Nanobody variants against a RelE/StbE family toxin

The target was a RelE/StbE family addiction module toxin from Bacillota. Its binding site combined a hydrophobic patch, where a strand met two helices, with a polar loop and several charged side chains.

Target sequence: MCYRQGMEKPKFDFIRRKDGSSEFEDFLNSIPEKDAAKLLAVIKRSEEHGLLVAQRMEWVKKLDSDLYELRSKVGSNIQRAIYFQKVGNEYLITHGFTKKQQRTPRSEIEHARRMREEYEKGNNYE

Starting nanobody (VHH) sequence: EVQLVESGGGLVQAGGSLRLFCAASGFTVSDYAMSWLRQAPGKRREWVALISPSGRTNYADSVKDRFTISRDNAKNTVSLQMNSLKPEDTAIYFCARRTKGGIFDLGDRRYYWGQGTQVTVSS

This is the structural model for those sequences.
């Protein structure tokens, strides 16, 4: 996994629909409060400490060409959020999901890829 | 305490205009994405318009070019100018507060809604 080195801290945001809603927010509302809080805390710590530390702590992992995941758990509840690099130190989360098997399902990776494509075209997302 | 109070609804003839107002208290409207939604009889509530903290606006396709969302930061209000009204615009209109933007604003995931104001467009 190759992350940009330097003095820049990563900044995370998420893709939004035109009405201001987001798939990531819908996900956070669908899981227990403790799990949502933990995932947001992992994102905050990744911003504070940088992606090299985040990778070493296993808070983030590369999935495929240009797609990555943020990783959290509370007990046996495993949560993931897929993100990509927008520009420079800015990153966008496409969506989140609860992990029920050891590997990230291909369907989640494909969903994130489609959302990135639509975002980059200026369609449906901002 | 966060409160949203809608006003300005009423009966209007098709082709007419109406302006709705949303008075907010307990927060500053320019800090949040603010939305108008509507609920027609027998239908689910649908999104109509949004104004972001930065002032960028978006509209549902069904009202685009006829409705304009705006805000008055001095009065802490959001308004919806509705022109070229059609009978299908008949609904209860609600003002809603969304998020400020940014990832950590998701910690406050509560919507706040007003009581709604009735708009009736006669043919």
């Amino acid at each position: 996994m190759c992350y940009r080195q330097g003095m820049e801290k990563p900044k995370f945001d998420f893709i939004r629909r035109k009405d201001g809603s987001s798939e990531f927010e819908d996900f956070l509302n669908s899981i227990p409060e403790k799990d949502a809080a933990k995932l947001l805390a992992v994102i905050k710590r990744s911003e504070e400490h940088g992606l090299l530390v985040a990778q070493r702590m296993e808070w983030v992992k590369k999935l495929d060409s240009d797609l990555y995941e943020l990783r959290s758990k509370v007990g046996s509840n495993i949560q993931r959020a897929i993100y990509f690099q927008k520009v420079g130190n800015e990153y966008l989360i496409t969506h989140g999901f609860t992990k029920k098997q050891q590997r990230t399902p291909r369907s989640e990776i494909e969903h994130a890829r489609r959302m990135r494509e639509e975002y980059e075209k200026g369609n449906n997302y901002e | 305490e966060v409160q949203l109070v809608e006003s300005g609804g009423g009966l209007v003839q098709a082709g007419g205009s109406l302006r709705l107002f949303c008075a907010a208290s307990g927060f500053t409207v320019s800090d949040y994405a603010m939305s108008w939604l509507r609920q027609a009889p027998g239908k689910r509530r649908e999104w109509v318009a949004l104004i972001s903290p930065s002032g960028r606006t978006n509209y549902a396709d069904s009202v685009k070019d006829r409705f304009t969302i705006s805000r008055d930061n001095a009065k802490n209000t959001v308004s919806l100018q509705m022109n070229s009204l059609k009978p299908e615009d008949t609904a209860i209109y609600f003002c809603a507060r969304r998020t400020k933007g940014g990832i950590f604003d998701l910690g406050d995931r509560r919507y706040y809604w007003g009581q709604g104001t009735q708009v009736t467009v006669s043919s």

All structures and binding effects here were computed, and none was measured. Numbering is sequential along each chain and follows no antibody scheme. Mutations were always in the nanobody, and each candidate was built on the running best and compared with it.

The first candidate carried Arg98→His and Phe104→Tyr in CDR3. Arg98 had touched target Ser21 and formed a salt bridge with Glu25, while Phe104 lay against target Ile43, Lys44 and Glu47. Predicted binding was improved, and both mutations were kept. His98 met target Gly20, and Tyr104 hydrogen-bonded to Glu47 and the Lys44 backbone. Elsewhere, the binder gained contact with target Tyr125 and lost a salt bridge to Glu33. The added hydroxyl may have suited the polar rim of the hydrophobic patch.

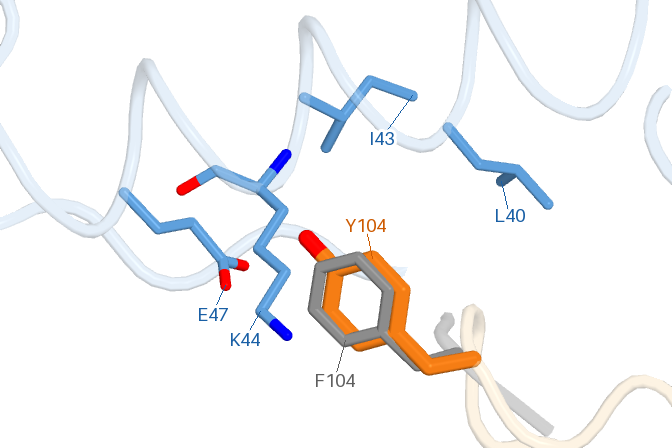
Phe104→Tyr, with the old side chain gray, the new one orange, and target Leu40, Ile43, Lys44 and Glu47 blue. Throughout, dashed lines are the polar contacts of just the one model drawn; the text counts only contacts that most of the models share.

Arg56→His in CDR2 was paired with Gly101→Tyr in CDR3. Arg56 had rested on target Glu126, and Gly101 had grazed Asp13, Phe14 and Arg16. The calculation strongly disfavored the pair and found no reliable binding orientation. A ring may not have fitted where glycine ran close to the target strand.

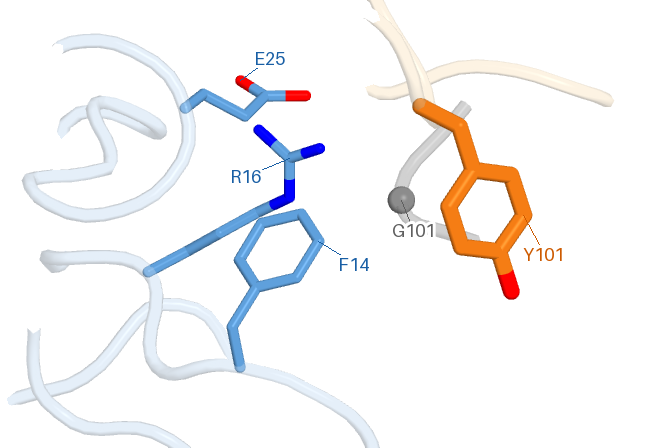
Gly101→Tyr overlaid on the earlier pose, with target Phe14, Arg16 and Glu25.

Next came Ala33→Leu in CDR1 and Ile103→Tyr in CDR3. Ala33 had contacted target Tyr125, while Ile103 sat among Phe14, Phe24 and Ile43. This was a far poorer predicted binder, with no dependable model of the complex. Tyrosine was possibly the wrong shape for that hydrophobic pocket, although the larger residue at 33 could also have interfered.

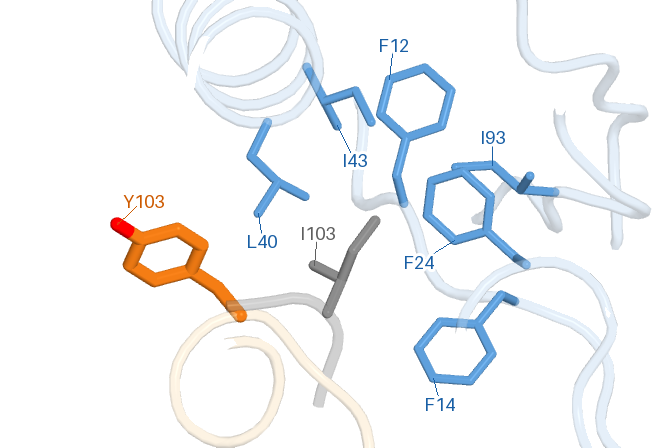
Ile103→Tyr overlaid on the earlier pose, with target Phe12, Phe14, Phe24 and Ile43.

Leu50→Met and Gly102→Tyr changed a CDR2 residue lying against target Asp19 and Tyr125 and a CDR3 glycine skimming target Phe14. Predicted binding was greatly reduced. The nanobody could not be placed with confidence, so crowding next to its Ile103 was only a possible explanation.

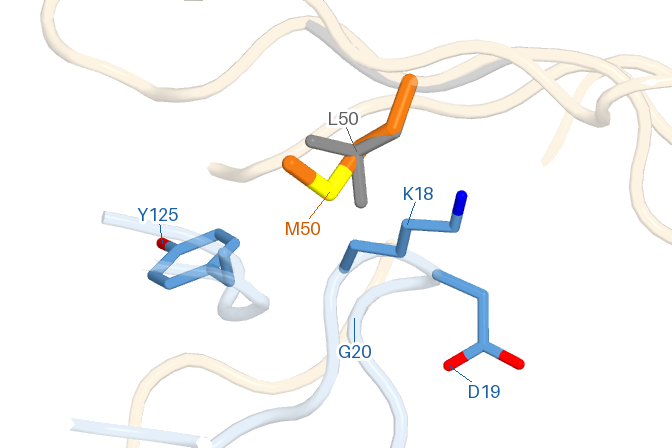
Leu50→Met overlaid on the earlier pose, with target Lys18, Asp19, Gly20 and Tyr125.

Another candidate combined Arg56→Asn with Leu106→Val and Arg109→Ser in CDR3. In the running best, Arg56 touched target Glu126, Leu106 touched Leu40, and Arg109 hydrogen-bonded to Asn29. The set was far inferior by the score and yielded no trustworthy pose. All three side chains became shorter and may have fallen out of reach of their partners.

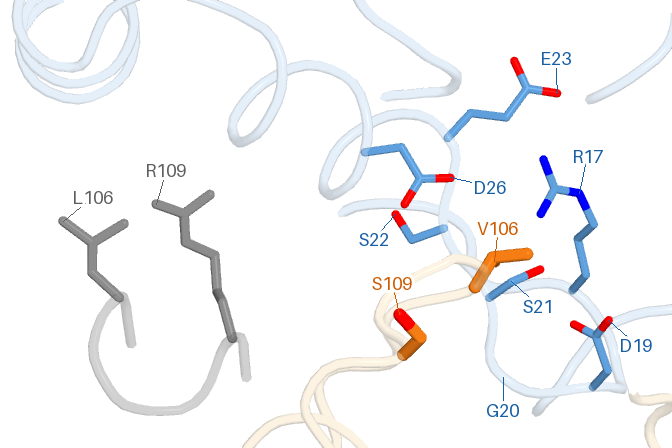
Leu106→Val and Arg109→Ser overlaid on the earlier pose, with target Arg17, Asp19, Ser21 and Asp26.

Leu50→Val, Tyr104→Met and Leu106→Phe were tried together. Leu50 had contacted target Asp19 and Tyr125, Tyr104 had bonded to Lys44 and Glu47, and Leu106 had leaned on Leu40. The combination was predicted to weaken binding. Val50 and Phe106 kept the same partners, but Met104 made no consistent contact, which suggested that losing the hydrogen-bonding ring was the main cost.

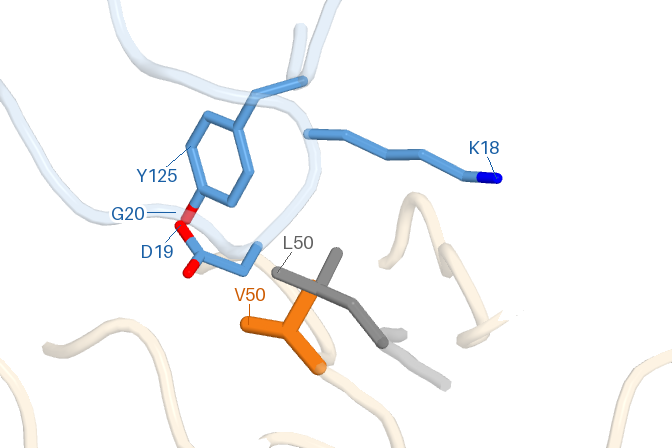
Leu50→Val beside target Lys18, Asp19, Gly20 and Tyr125.

Pro53→Ser in CDR2 accompanied His98→Asp. The proline had only brushed target Tyr125 and Glu126, and the histidine had rested on Gly20. The calculation heavily disfavored this candidate, leaving its placement uncertain. A carboxylate at 98 might have been repelled by target Asp19.

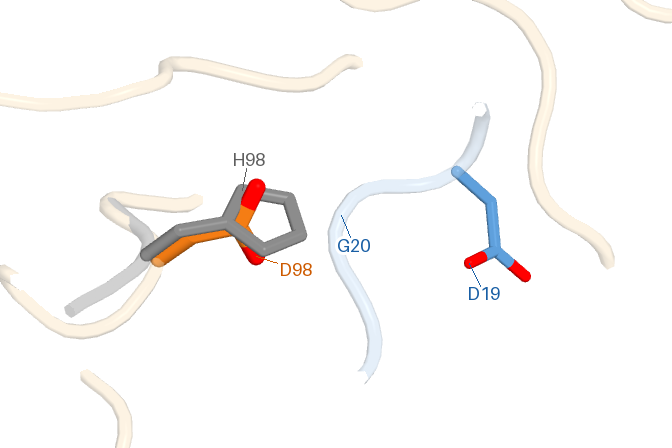
His98→Asp overlaid on the earlier pose, with target Asp19 and Gly20.

His98→Tyr and Tyr104→His exchanged the ring types at two CDR3 positions, one touching target Gly20 and the other bonded to Lys44 and Glu47. The result was a better predicted binder and became the running best. Tyr98 lay against target Asp19 and Gly20 and hydrogen-bonded to the Asp19 backbone, while His104 retained a bond to Glu47. The longer reach of tyrosine plausibly improved the hold on the target loop.

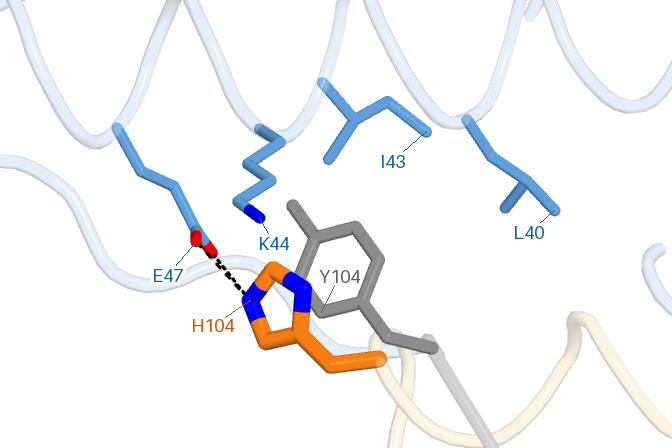
Tyr104→His beside target Leu40, Ile43, Lys44 and Glu47.

Ser52→Lys in CDR2 was combined with Arg109→His. Ser52 had touched target Tyr125 and bonded to Glu126, while Arg109 had bonded to Asn29 and the Leu28 backbone and formed a salt bridge with Glu33. Predicted binding was reduced. Lys52 bonded to the target's Tyr125 backbone, but His109 only grazed Glu25 and Asn29. Histidine, shorter and mostly uncharged, probably could not replace arginine along this helix.

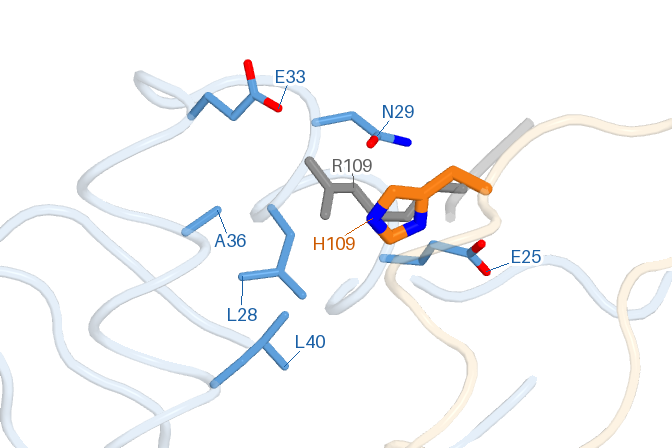
Arg109→His beside target Glu25, Leu28, Asn29 and Glu33.

Pro53→Ser and Gly102→Ser altered two residues with only light contacts, the first to target Tyr125 and Glu126 and the second to Asp13 and Phe14. The candidate was inferior by the score. Ser53 had no lasting partner, and Ser102 remained marginal. Binder Ala33, Leu50 and Ser52 all lost target Tyr125, which may have outweighed new polar contacts with Glu126.

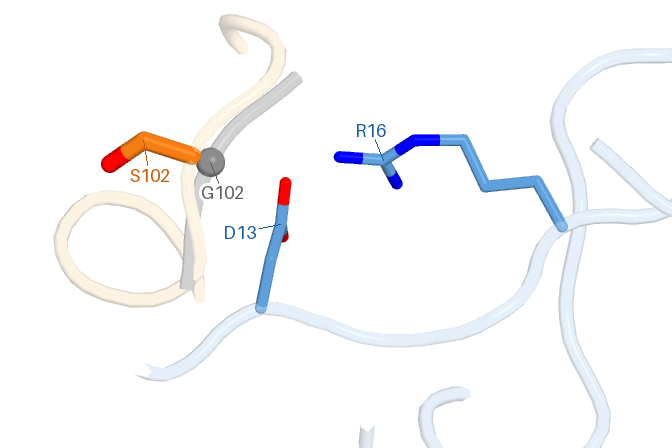
Gly102→Ser beside target Asp13 and Arg16.

Asn58→Tyr in CDR2 came with Gly101→Tyr and Ile103→Trp. Asn58 had bonded to the backbones of target Lys18 and Tyr125, Gly101 had skirted Asp13, Phe14 and Arg16, and Ile103 had nestled among Phe12, Phe14, Phe24 and Ile43. The mutations were predicted to weaken binding severely, and no convincing complex emerged. Two bulky rings in CDR3 may have overfilled the pocket and its edge.

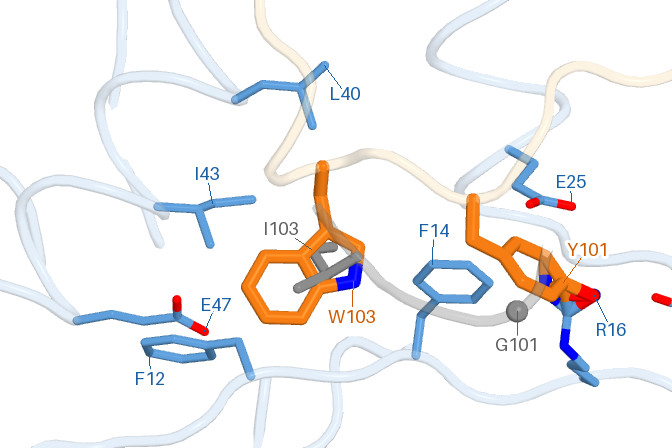
Ile103→Trp and Gly101→Tyr with target Phe12, Phe14, Arg16 and Ile43.

Ser35→Arg in CDR1 was paired with Ile103→Met. Ser35 had just reached target Asp19, and Ile103 had occupied the phenylalanine-lined pocket. This was a much poorer predicted binder, without a well-defined pose. Flexible methionine may have fitted less snugly than branched isoleucine, or arginine may have lacked room at 35.

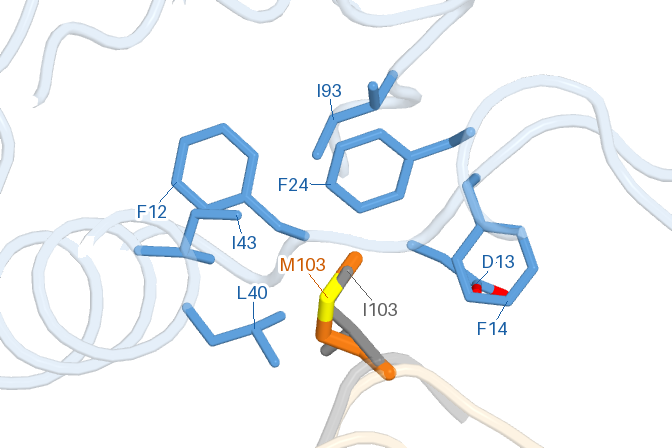
Ile103→Met with target Phe12, Phe14, Phe24 and Ile43.

Ser35→Met, Ser54→Asp and Tyr98→Leu spanned all three CDRs. Ser35 had brushed target Asp19, Ser54 had bonded to Glu126, and Tyr98 had held Asp19 and Gly20. Predicted binding was sharply reduced. The nanobody shifted, Met35 grazed target Ser21 and Asp26, Leu98 met Ser21, and Asp54 had no stable partner. Framework Trp47 also left target Lys18 and Asp19. Losing the hydrogen bonds from 54 and 98 was a likely contributor.

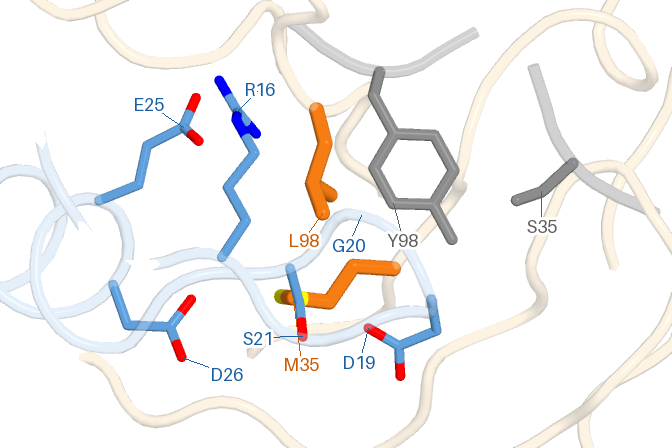
Tyr98→Leu and Ser35→Met with target Asp19, Gly20, Ser21 and Asp26.

Pro53→Ser was then joined by Ile103→Leu and Asp105→Ser. Pro53 had lain near the target's C-terminus, Ile103 had filled the pocket, and Asp105 in CDR3 had no regular contact. The calculation strongly disfavored the set. Neither serine added a contact, and Leu103 kept target Ile43 but lost all three phenylalanines. Since leucine and isoleucine are isomers, the pocket appeared sensitive to where the side chain branched.

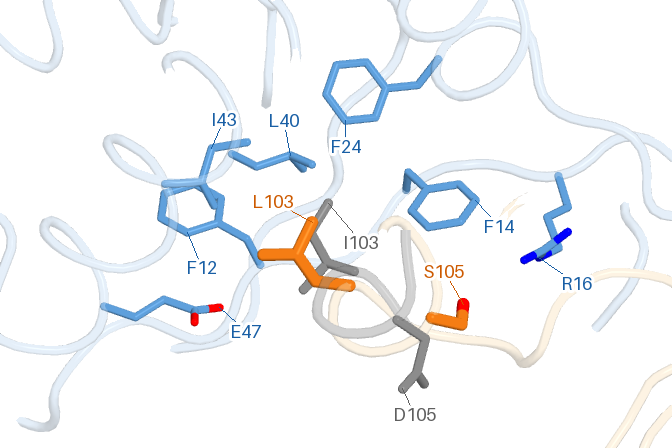
Ile103→Leu and Asp105→Ser with target Phe12, Phe14, Phe24 and Ile43.

Asn58→Tyr and Tyr59→Phe in CDR2 were combined with Gly107→Leu in CDR3. Asn58 had bonded to the backbones of target Lys18 and Tyr125, while Tyr59 and Gly107 had lightly touched Lys18 and Leu40, respectively. The calculation favored this candidate, which became the running best. In a shifted pose, Leu107 pressed against target Leu40 and Lys44, Tyr58 met Asp19, and Phe59 had no firm contact. The framework gained target Asn29 and Ser30 as its Trp47 left Lys18 and Asp19. Added hydrophobic contact with the helix may have helped, though it could not be separated from the wider rearrangement.

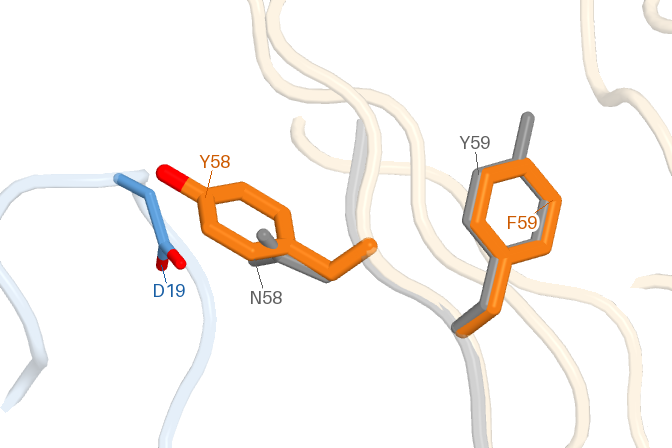
Asn58→Tyr and Tyr59→Phe near target Asp19, with the old binder overlaid on the new pose.

Ser52→Tyr was tried with Tyr98→Lys. Ser52 now touched target Asp19, and Tyr98 lay across Ser21, Glu25 and Asp26, hydrogen-bonding to Asp26. The pair was far inferior by the score, and its orientation was unresolved. Despite the acidic neighbors, lysine may have been a poor substitute for the ring, or Tyr52 may have crowded the target loop.

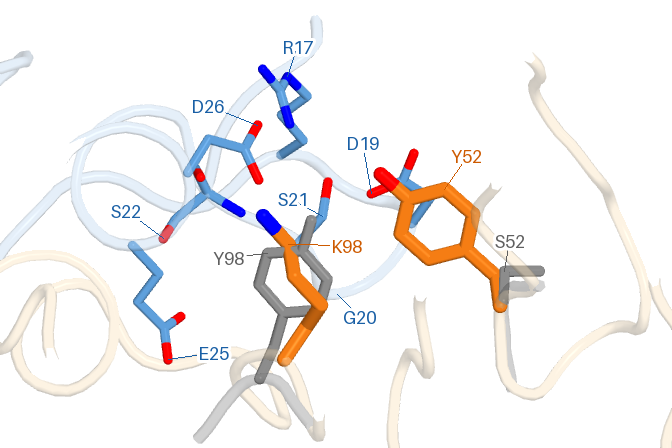
Tyr98→Lys and Ser52→Tyr overlaid on the earlier pose, with target Asp19, Ser21, Glu25 and Asp26.

The best design overall differed from the start by Asn58→Tyr, Tyr59→Phe, Arg98→Tyr, Phe104→His and Gly107→Leu. It was a far better predicted binder than the start, with a confidently modelled interface.

Final sequence: EVQLVESGGGLVQAGGSLRLFCAASGFTVSDYAMSWLRQAPGKRREWVALISPSGRTYFADSVKDRFTISRDNAKNTVSLQMNSLKPEDTAIYFCARYTKGGIHDLLDRRYYWGQGTQVTVSS

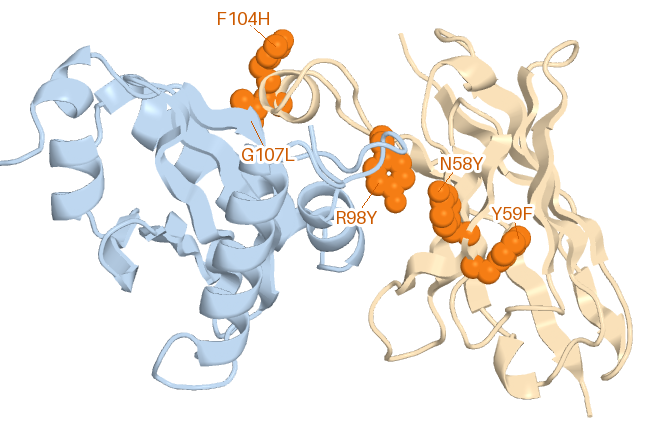
The whole final complex, with the target pale blue, the binder pale orange, and side chains that differ from the start as orange spheres.

Because every candidate carried several mutations, the preferences at single positions remained inferences. The predictions favored a hydrophobic CDR3 anchor, with Ile103 against target Phe12, Phe14 and Ile43, and leucines at 106 and 107 covering target Phe24, Leu40 and Lys44. They also favored rings able to hydrogen-bond: tyrosine at 98 beside target Glu25 and Asp26, and histidine or tyrosine at 104, although His104 was not among the main contacts in the final pose. Around this core, binder Ala33, Ser52 and Tyr58 held target Asp19 and Gly20, while binder Leu37, Arg44, Arg45, Tyr112 and Trp113 gathered around target Asn29 and Ser30.

The predictions disfavored every candidate that replaced Ile103, even with a similar hydrophobic residue, or added a side chain at Gly101 or Gly102. The same held for candidates that removed the ring at 98 or 104, shortened Arg109, replaced Pro53, or enlarged the binder's Ala33, Ser35 or Ser52.